A binder for this site on the YdhG-like domain-containing protein from Alphaproteobacteria has to satisfy two kinds of chemistry at once. Aromatic and aliphatic side chains on the target's strands and loops offer nonpolar surface to bury, but among them lie lysines and an aspartate, which are costly to take out of water without a polar partner.

Target sequence: MGKTVDDYISGLPAWQASAAQALRADILATGEVVEAMKWGHPVFEAGGPVCLIKAFPKWMTFGFWRGVELKDLDARLGGDNPKMAFIKLSEGEAISAADVARLVRAGVALNREKGDPLKAK

Starting sequence of the 88-residue helical minibinder: MSRYEREVREYIEDLREVHAEDRRQMLELGNPRLIREFRQLARRFERYERRARRALRRGDRRRVKHYINRMENVLENVLVLLFEIPEQ

Folding the sequences together gives this model.
Amino acid sequence: MGKTVDDYISGLPAWQASAAQALRADILATGEVVEAMKWGHPVFEAGGPVCLIKAFPKWMTFGFWRGVELKDLDARLGGDNPKMAFIKLSEGEAISAADVARLVRAGVALNREKGDPLKAK
Amino acid sequence: MSRYEREVREYIEDLREVHAEDRRQMLELGNPRLIREFRQLARRFERYERRARRALRRGDRRRVKHYINRMENVLENVLVLLFEIPEQ
């Protein structure tokens, strides 16, 4: 069958697997999103994609489809995409469960208000 | 070569490996629009890499950090581009 989020995490180096599992747990703890695998990466959805996890060689990316609109909530959101923004985590860095929940809930609220970000007119 | 310079060179090579994997994936998918957009991002990545390496040779750590950040942003945008492919 298809690759699962568990499969994705199990294939990561130790520190990235730990970071991804911690983010995943905090994201799901909101009770507002459903996890899926899209194009080989964990995606969390509520009325469309909300956020994703991607391991790069020396960092983890925690990205939000409507992340530019969320920058006032968390200064770590950056990048140069017109709609998405990303938090980059190096080994030893973490995002608190409260911050994760705040961002995820805000992203879900934006999808509820504005619709699926991939289907924007 | 200093420890700083060696570590930056190794990191740039790590970013190049991601870029190479992205290129293979985009070509394998075979979507002409996706490939066209990827090539625009790839040109930016390669330009920023050249600028980062030049800044490194000049000892300009601020510009090294700037252009490495730009390379990372390109890799994130390639990821965004992939998610725009319609599901089967």
């Amino acid at each position: 069958m298809g690759k699962t989020v568990d499969d994705y995490i199990s294939g990561l180096p130790a520190w990235q697997a730990s970071a991804a599992q911690a983010l995943r747990a905090d994201i799901l703890a909101t009770g507002e999103v459903v996890e899926a695998m899209k194009w080989g990466h964990p995606v969390f959805e509520a009325g469309g994609p909300v956020c994703l996890i991607k391991a790069f060689p020396k960092w983890m990316t925690f990205g939000f489809w409507r992340g530019v609109e969320l920058k006032d909530l968390d200064a770590r959101l950056g990048g140069d995409n017109p709609k998405m923004a990303f938090i980059k985590l190096s080994e030893g860095e973490a995002i608190s469960a409260a911050d994760v929940a705040r961002l995820v809930r805000a992203g879900v609220a934006l999808n509820r208000e504005k619709g699926d970000p991939l289907k924007a007119k | 070569m200093s420890r700083y310079e060696r570590e930056v060179r190794e990191y740039i090579e790590d970013l190049r490996e991601v870029h190479a994997e992205d290129r293979r994936q985009m070509l394998e998918l075979g979507n002409p629009r996706l490939i066209r957009e990827f090539r625009q991002l790839a040109r930016r990545f390669e330009r920023y890499e050249r600028r980062a390496r030049r800044a490194l040779r000049r000892g300009d750590r601020r510009r090294v950090k700037h252009y490495i950040n730009r390379m990372e942003n390109v890799l994130e945008n390639v990821l965004v581009l992939l998610f725009e492919i319609p599901e089967q």

Helix 1 of the binder rests against target residues F56 to W59. Helix 3 crosses the target's strands and ends beside the loop carrying target W39. All structures and effects described here are model predictions, untested by experiment. Each design is built on and compared with the baseline, the best sequence so far, and every change is made in the binder.

The first design combines E72A and E76D in helix 3 and is predicted to be deleterious. Alanine still touches target W59 but cannot keep the salt bridge to target K88. The shorter D76 takes up that bridge and retains the hydrogen bond to target T61, yet no longer reaches target F56. Either change could be responsible, and neither is kept.

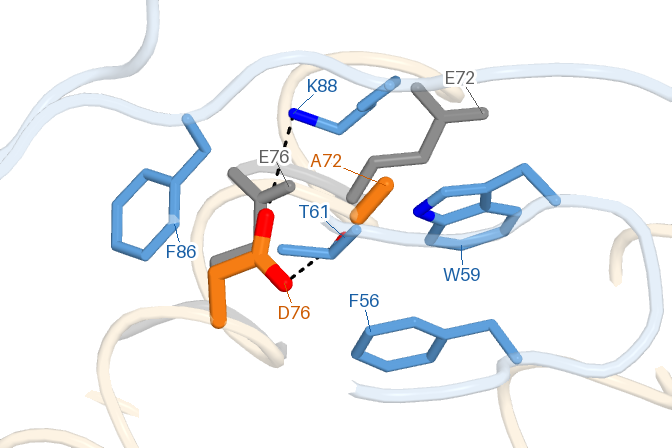
E76D and E72A beside target F56, W59, T61 and K88, with old side chains in gray, new ones in orange and target residues in blue. In every panel, a dashed line is a polar contact in that particular model; the discussion ignores those that don't recur across predictions.

L79V, farther along helix 3, is predicted to be neutral. Leucine lies against target L52 and K54, whereas the smaller valine touches target H41 and K54. This exchange of neighbors appears to balance out, and the baseline stands.

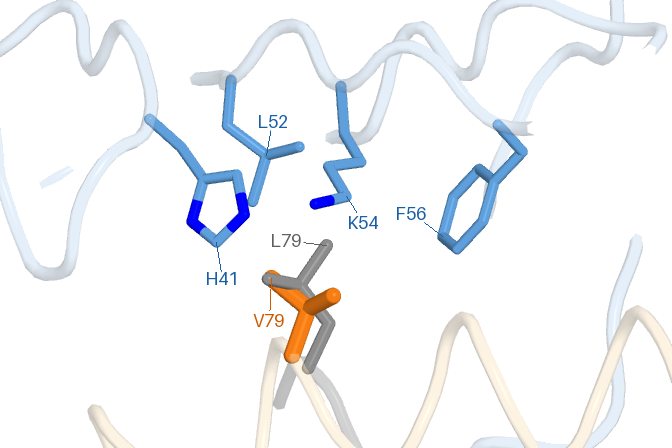
L79V among target H41, L52, K54 and F56.

Enlarging the end of helix 3 with L82F and F83W also has a neutral predicted effect. Binder residue 82 keeps its packing and backbone hydrogen bond with target W39. The indole at 83 leaves target L52, reaches target L118 and hydrogen bonds to target H41. There seems to be room for a larger ring but no net reward, so the pair is set aside.

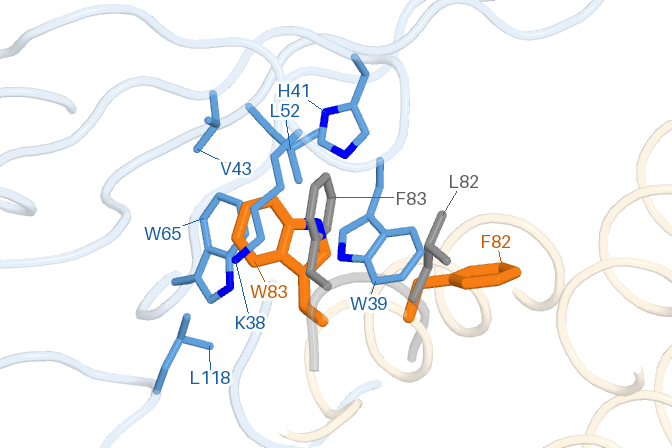
F83W and L82F with target W39, H41, L52, W65 and L118.

The prediction for E76D with F83L is deleterious. Aspartate again falls short of target F56, while leucine retains target K38, W39 and W65 but loses V43 and L52. Both changes thin the packing, a plausible cause that cannot be assigned to either alone.

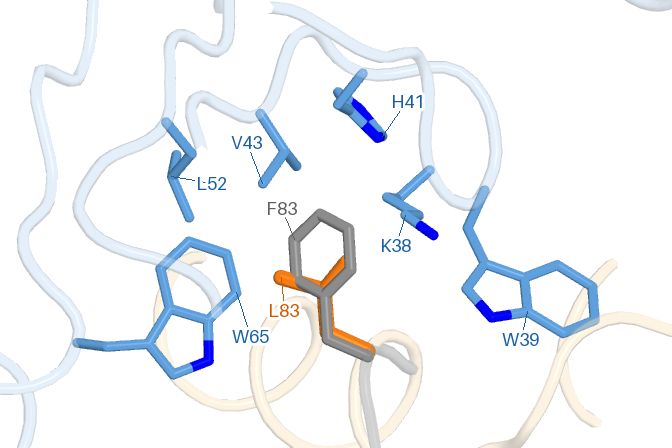
F83L with target K38, W39, V43, L52 and W65.

Pairing L82V with F83W is predicted to be neutral. Valine still rests on target W39, though the backbone hydrogen bond is gone, and tryptophan again exchanges target L52 for H41 and L118. Alongside this indole, both a small and a large nonpolar residue seem acceptable at 82. The baseline is unchanged.

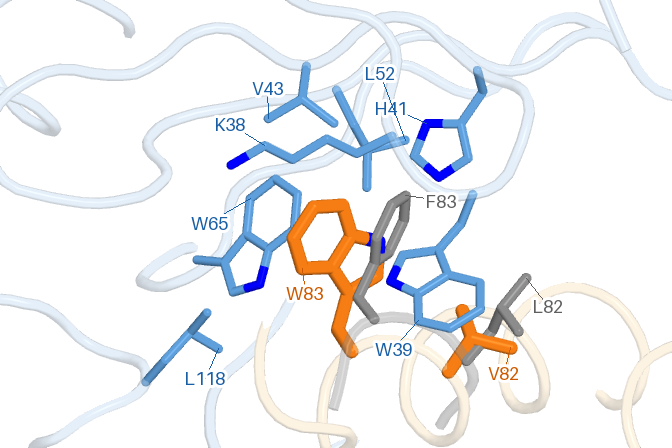
F83W and L82V with target W39, H41, L52, W65 and L118.

F83I, together with I85L in the following loop, is predicted to be deleterious. Isoleucine at 83 gains target M84 but gives up target K38, V43 and L52, while leucine at 85 adds target L118. A short, branched side chain may fill the space around 83 less well than a ring, although its effect is not isolated.

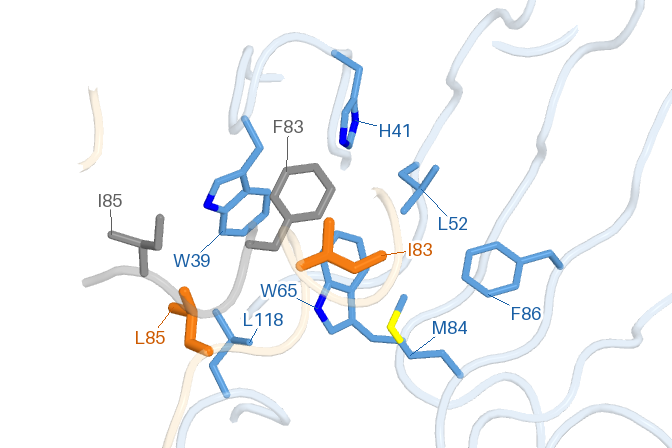
F83I and I85L near target W39, L52, W65, M84 and L118.

A design carrying D14Y in helix 1 and L79I in helix 3 is predicted to be strongly deleterious. Tyrosine lies against target P57 and K58 but lacks the charge for aspartate's salt bridge to that lysine. Isoleucine trades target L52 for F56. Since the similarly branched valine is tolerated at 79, the change at 14 is the likelier cause, though this remains an inference.

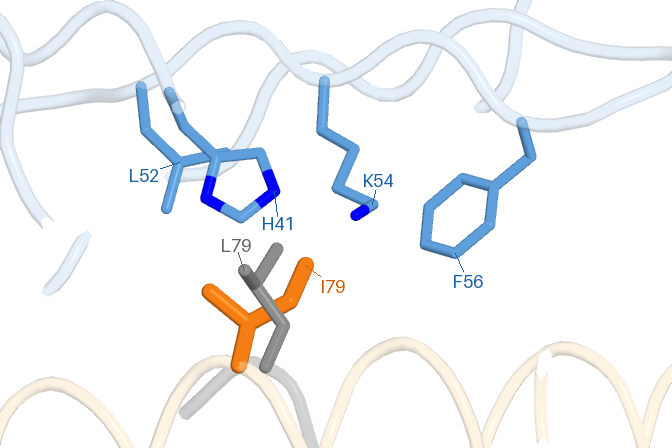
L79I beside target H41, L52, K54 and F56.

Y11F in helix 1 and L79M in helix 3 are together predicted to be beneficial. Without its hydroxyl, the ring at 11 keeps target K58 and W59 and adds P57. Flexible, unbranched methionine keeps target L52 and K54 and extends to F56 and F86. Broader nonpolar contact at either position may outweigh some packing lost around target K38 and W39. Both changes enter the baseline.

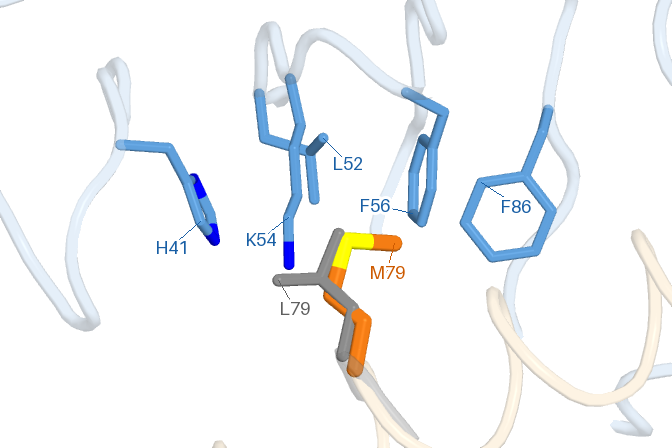
L79M among target L52, K54, F56 and F86.

E72Q, in helix 3, is predicted to be beneficial. Glutamine stays against target W59 and lies along target K88 instead of forming a salt bridge with it. Nearby, binder N73 gains contact with target G79 and a hydrogen bond to target D80, and binder E76 settles against target T61. An amide may be cheaper to bury here than a carboxylate, while offering more surface than alanine. The change is carried forward.

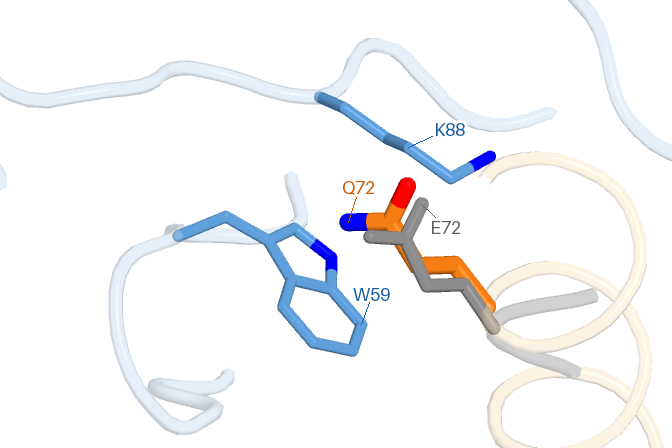
E72Q beside target W59 and K88.

For L75I, a turn along the same helix, the predicted effect is neutral. Leucine only grazes target F56 and W59, and isoleucine meets both more fully. Binder E76 loses target F56, however, and binder N73 loses target D80, which may cancel the gain. Leucine stays.

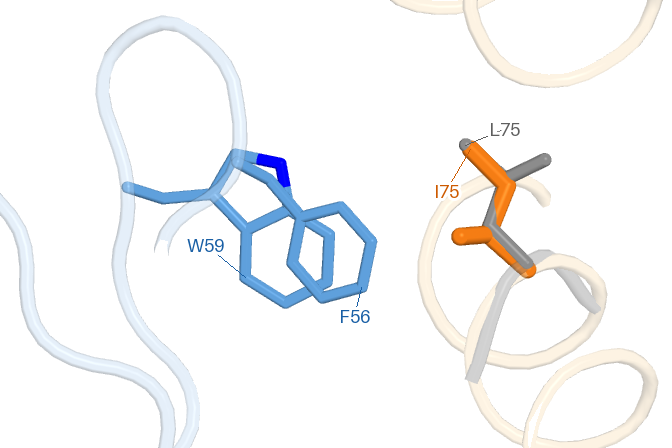
L75I next to target F56 and W59.

Combining F11I with Q72E is predicted to be deleterious. Where phenylalanine covers target K58 and W59, isoleucine merely brushes the lysine. Glutamate at 72 recovers its salt bridge to target K88, while binder E76 loses its own. Undoing E72Q probably accounts for at least part of the decline, so the cost of removing the ring is uncertain.

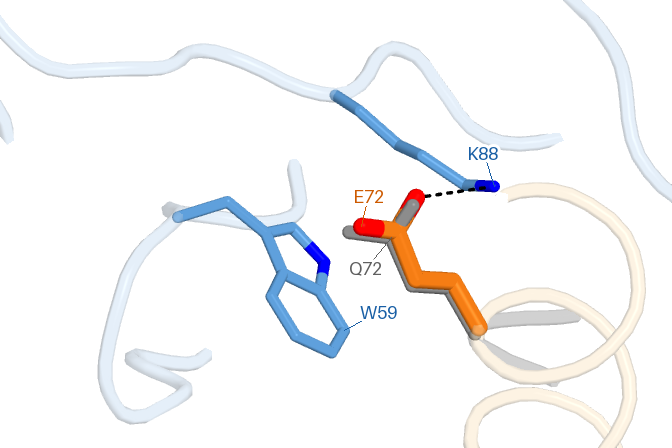
Q72E beside target W59 and K88.

R44Y in helix 2, with L75Y in helix 3, has a deleterious predicted effect. Arginine forms a salt bridge with target D80, whereas tyrosine at 44 finds no lasting partner on the target. The ring at 75 lies on target F56, and binder E76 loses its packing against target F56 and T61. Either the missing charge or crowding near binder E76 could explain the result.

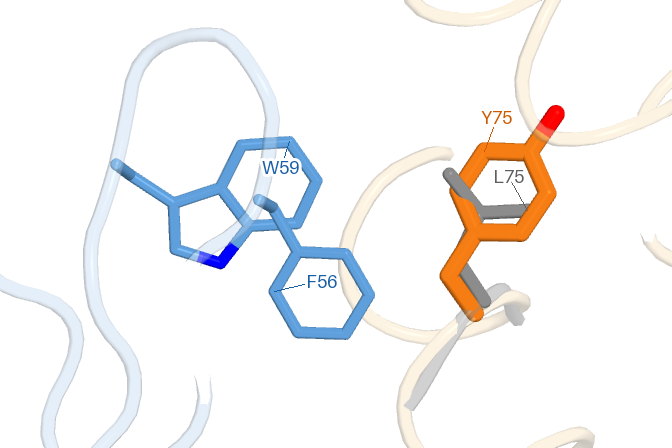
L75Y next to target F56 and W59.

E10D, in helix 1, is predicted to be neutral and is not adopted. Both acids make only glancing contact with target K58, so shortening the side chain presumably has little to disturb.

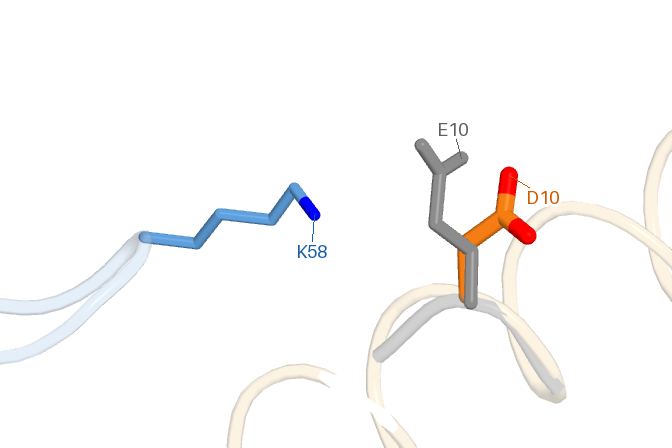
E10D near target K58.

The design with R70I and F83M, both in helix 3, is neutral in prediction. Isoleucine gives up arginine's salt bridge to target D80 and puts no steady contact in its place. Methionine loses target H41 but retains W39, L52, W65 and M84. Unlike leucine and isoleucine at 83, it still reaches target L52, which suggests that a long, flexible chain can stand in for the ring. Neither change is kept.

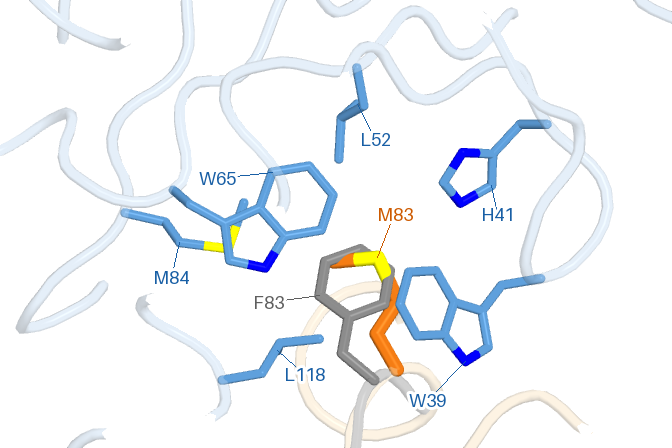
F83M among target W39, H41, L52, W65 and M84.

E10S, combined with E87L in the binder's terminal loop, is predicted to be neutral. Serine turns a marginal contact with target K58 into a hydrogen bond. Leucine remains against target K38 and W39 but cannot make glutamate's hydrogen bonds to that tryptophan. The effects may offset each other or both be small, and the baseline holds.

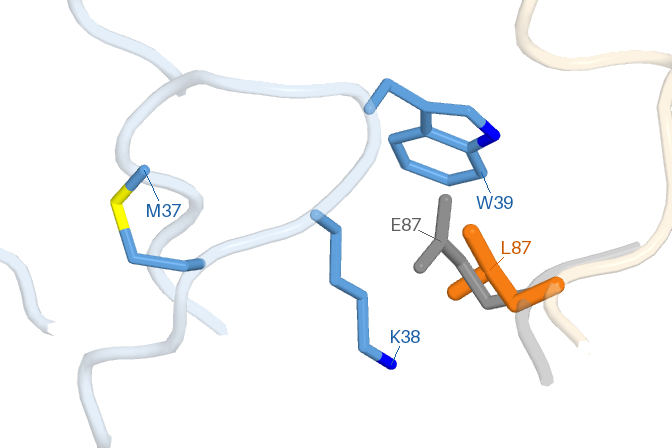
E87L beside target M37, K38 and W39.

N73D places a charge in helix 3, with a neutral predicted outcome. Asparagine hydrogen bonds to target D80 and K88, while aspartate forms a salt bridge with the lysine and loses contact with the acid. Attraction to one neighbor is plausibly balanced by repulsion from the other. Asparagine is retained.

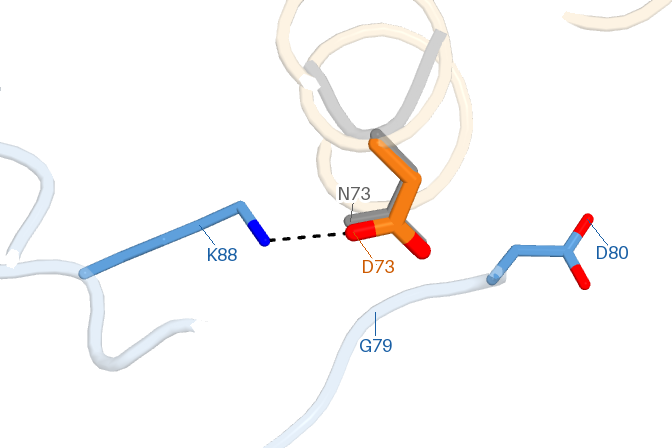
N73D with target G79, D80 and K88.

E76Q is predicted to be neutral as well. Glutamine forfeits the salt bridge to target K88 but keeps target F56, F86 and the hydrogen bond to T61, and adds one to target W59. Taken with the two E76D designs, this suggests that reach and hydrogen bonding matter more here than charge. The baseline keeps glutamate.

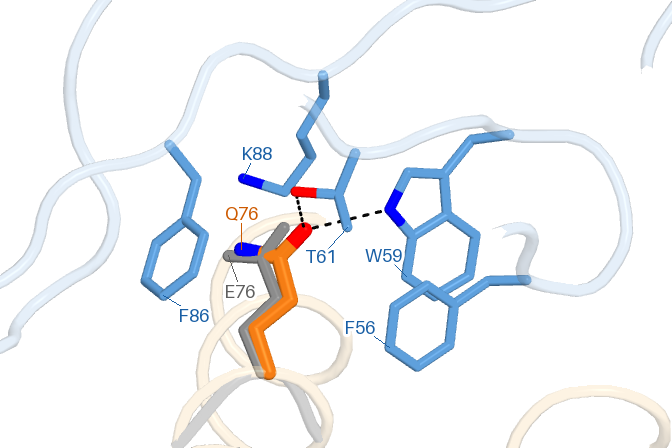
E76Q among target F56, W59, T61, F86 and K88.

The prediction for E10Q with E87D is neutral, and neither is adopted. Glutamine, like glutamate, only skims target K58. Aspartate at 87 still lies against target K38 and W39 and bonds to the tryptophan's backbone, though no longer to its side chain. Both positions appear permissive.

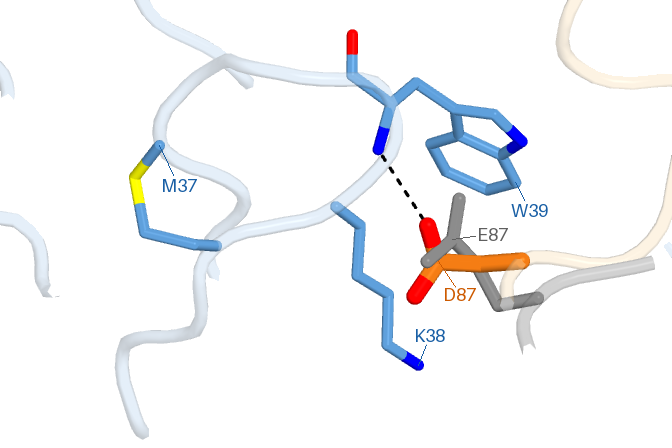
E87D beside target M37, K38 and W39.

D14E lengthens an acid in helix 1 and is predicted to be neutral. Glutamate preserves both the packing against target P57 and the salt bridge to target K58, so the exact length seems unimportant while the charge remains. Aspartate stays.

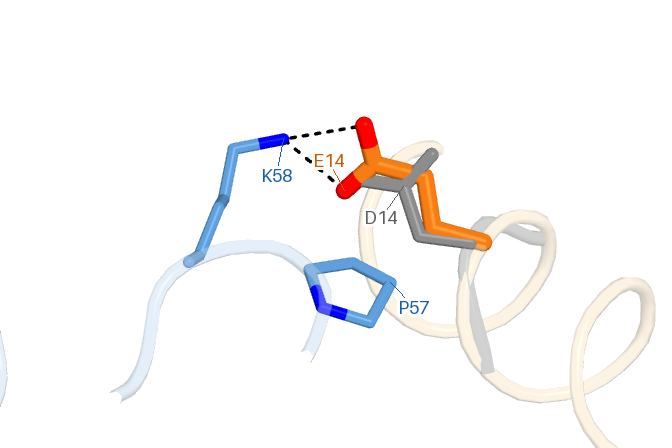
D14E next to target P57 and K58.

The best design overall carries Y11F, E72Q and L79M. Relative to the start, this combination is predicted to be strongly beneficial, and its interface is modelled with confidence.

Final sequence: MSRYEREVREFIEDLREVHAEDRRQMLELGNPRLIREFRQLARRFERYERRARRALRRGDRRRVKHYINRMQNVLENVMVLLFEIPEQ

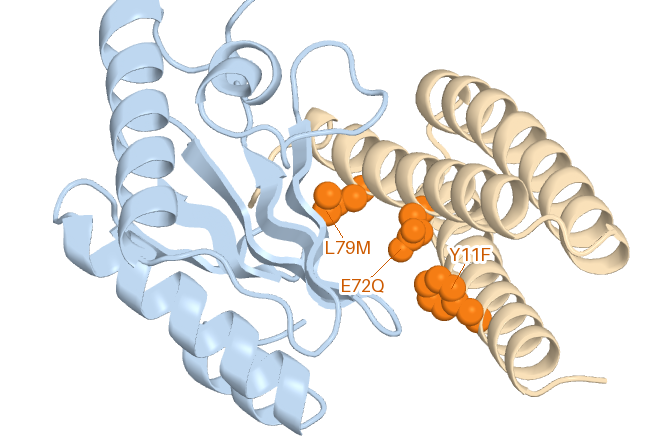
The final complex, with the target in pale blue, the binder in pale orange and the side chains of Y11F, E72Q and L79M as orange spheres.

The predictions favor a binder whose helix 3 lays long nonpolar side chains across the target's strands. Position 83, among target W39, L52 and W65, suits phenylalanine, with tryptophan and methionine tolerated in paired changes. At 79, methionine reaches from target L52 to F86, though its benefit is seen only together with phenylalanine at 11, which rests on target K58 and W59. The polar positions need a similar match: neutral glutamine at 72 beside target W59 and K88, glutamate or glutamine at 76 to reach target F56 and hydrogen bond to T61, and an acid at 14 facing target K58. Positions 10, 82 and 87 appear more forgiving.

The same predictions argue against aspartate at 76, leucine or isoleucine at 83, isoleucine at 11, alanine at 72, tyrosines at 44 and 75 and, most strongly, tyrosine in place of the acid at 14. Each of these warnings comes from a design with two changes, so the blame on any single residue remains an inference.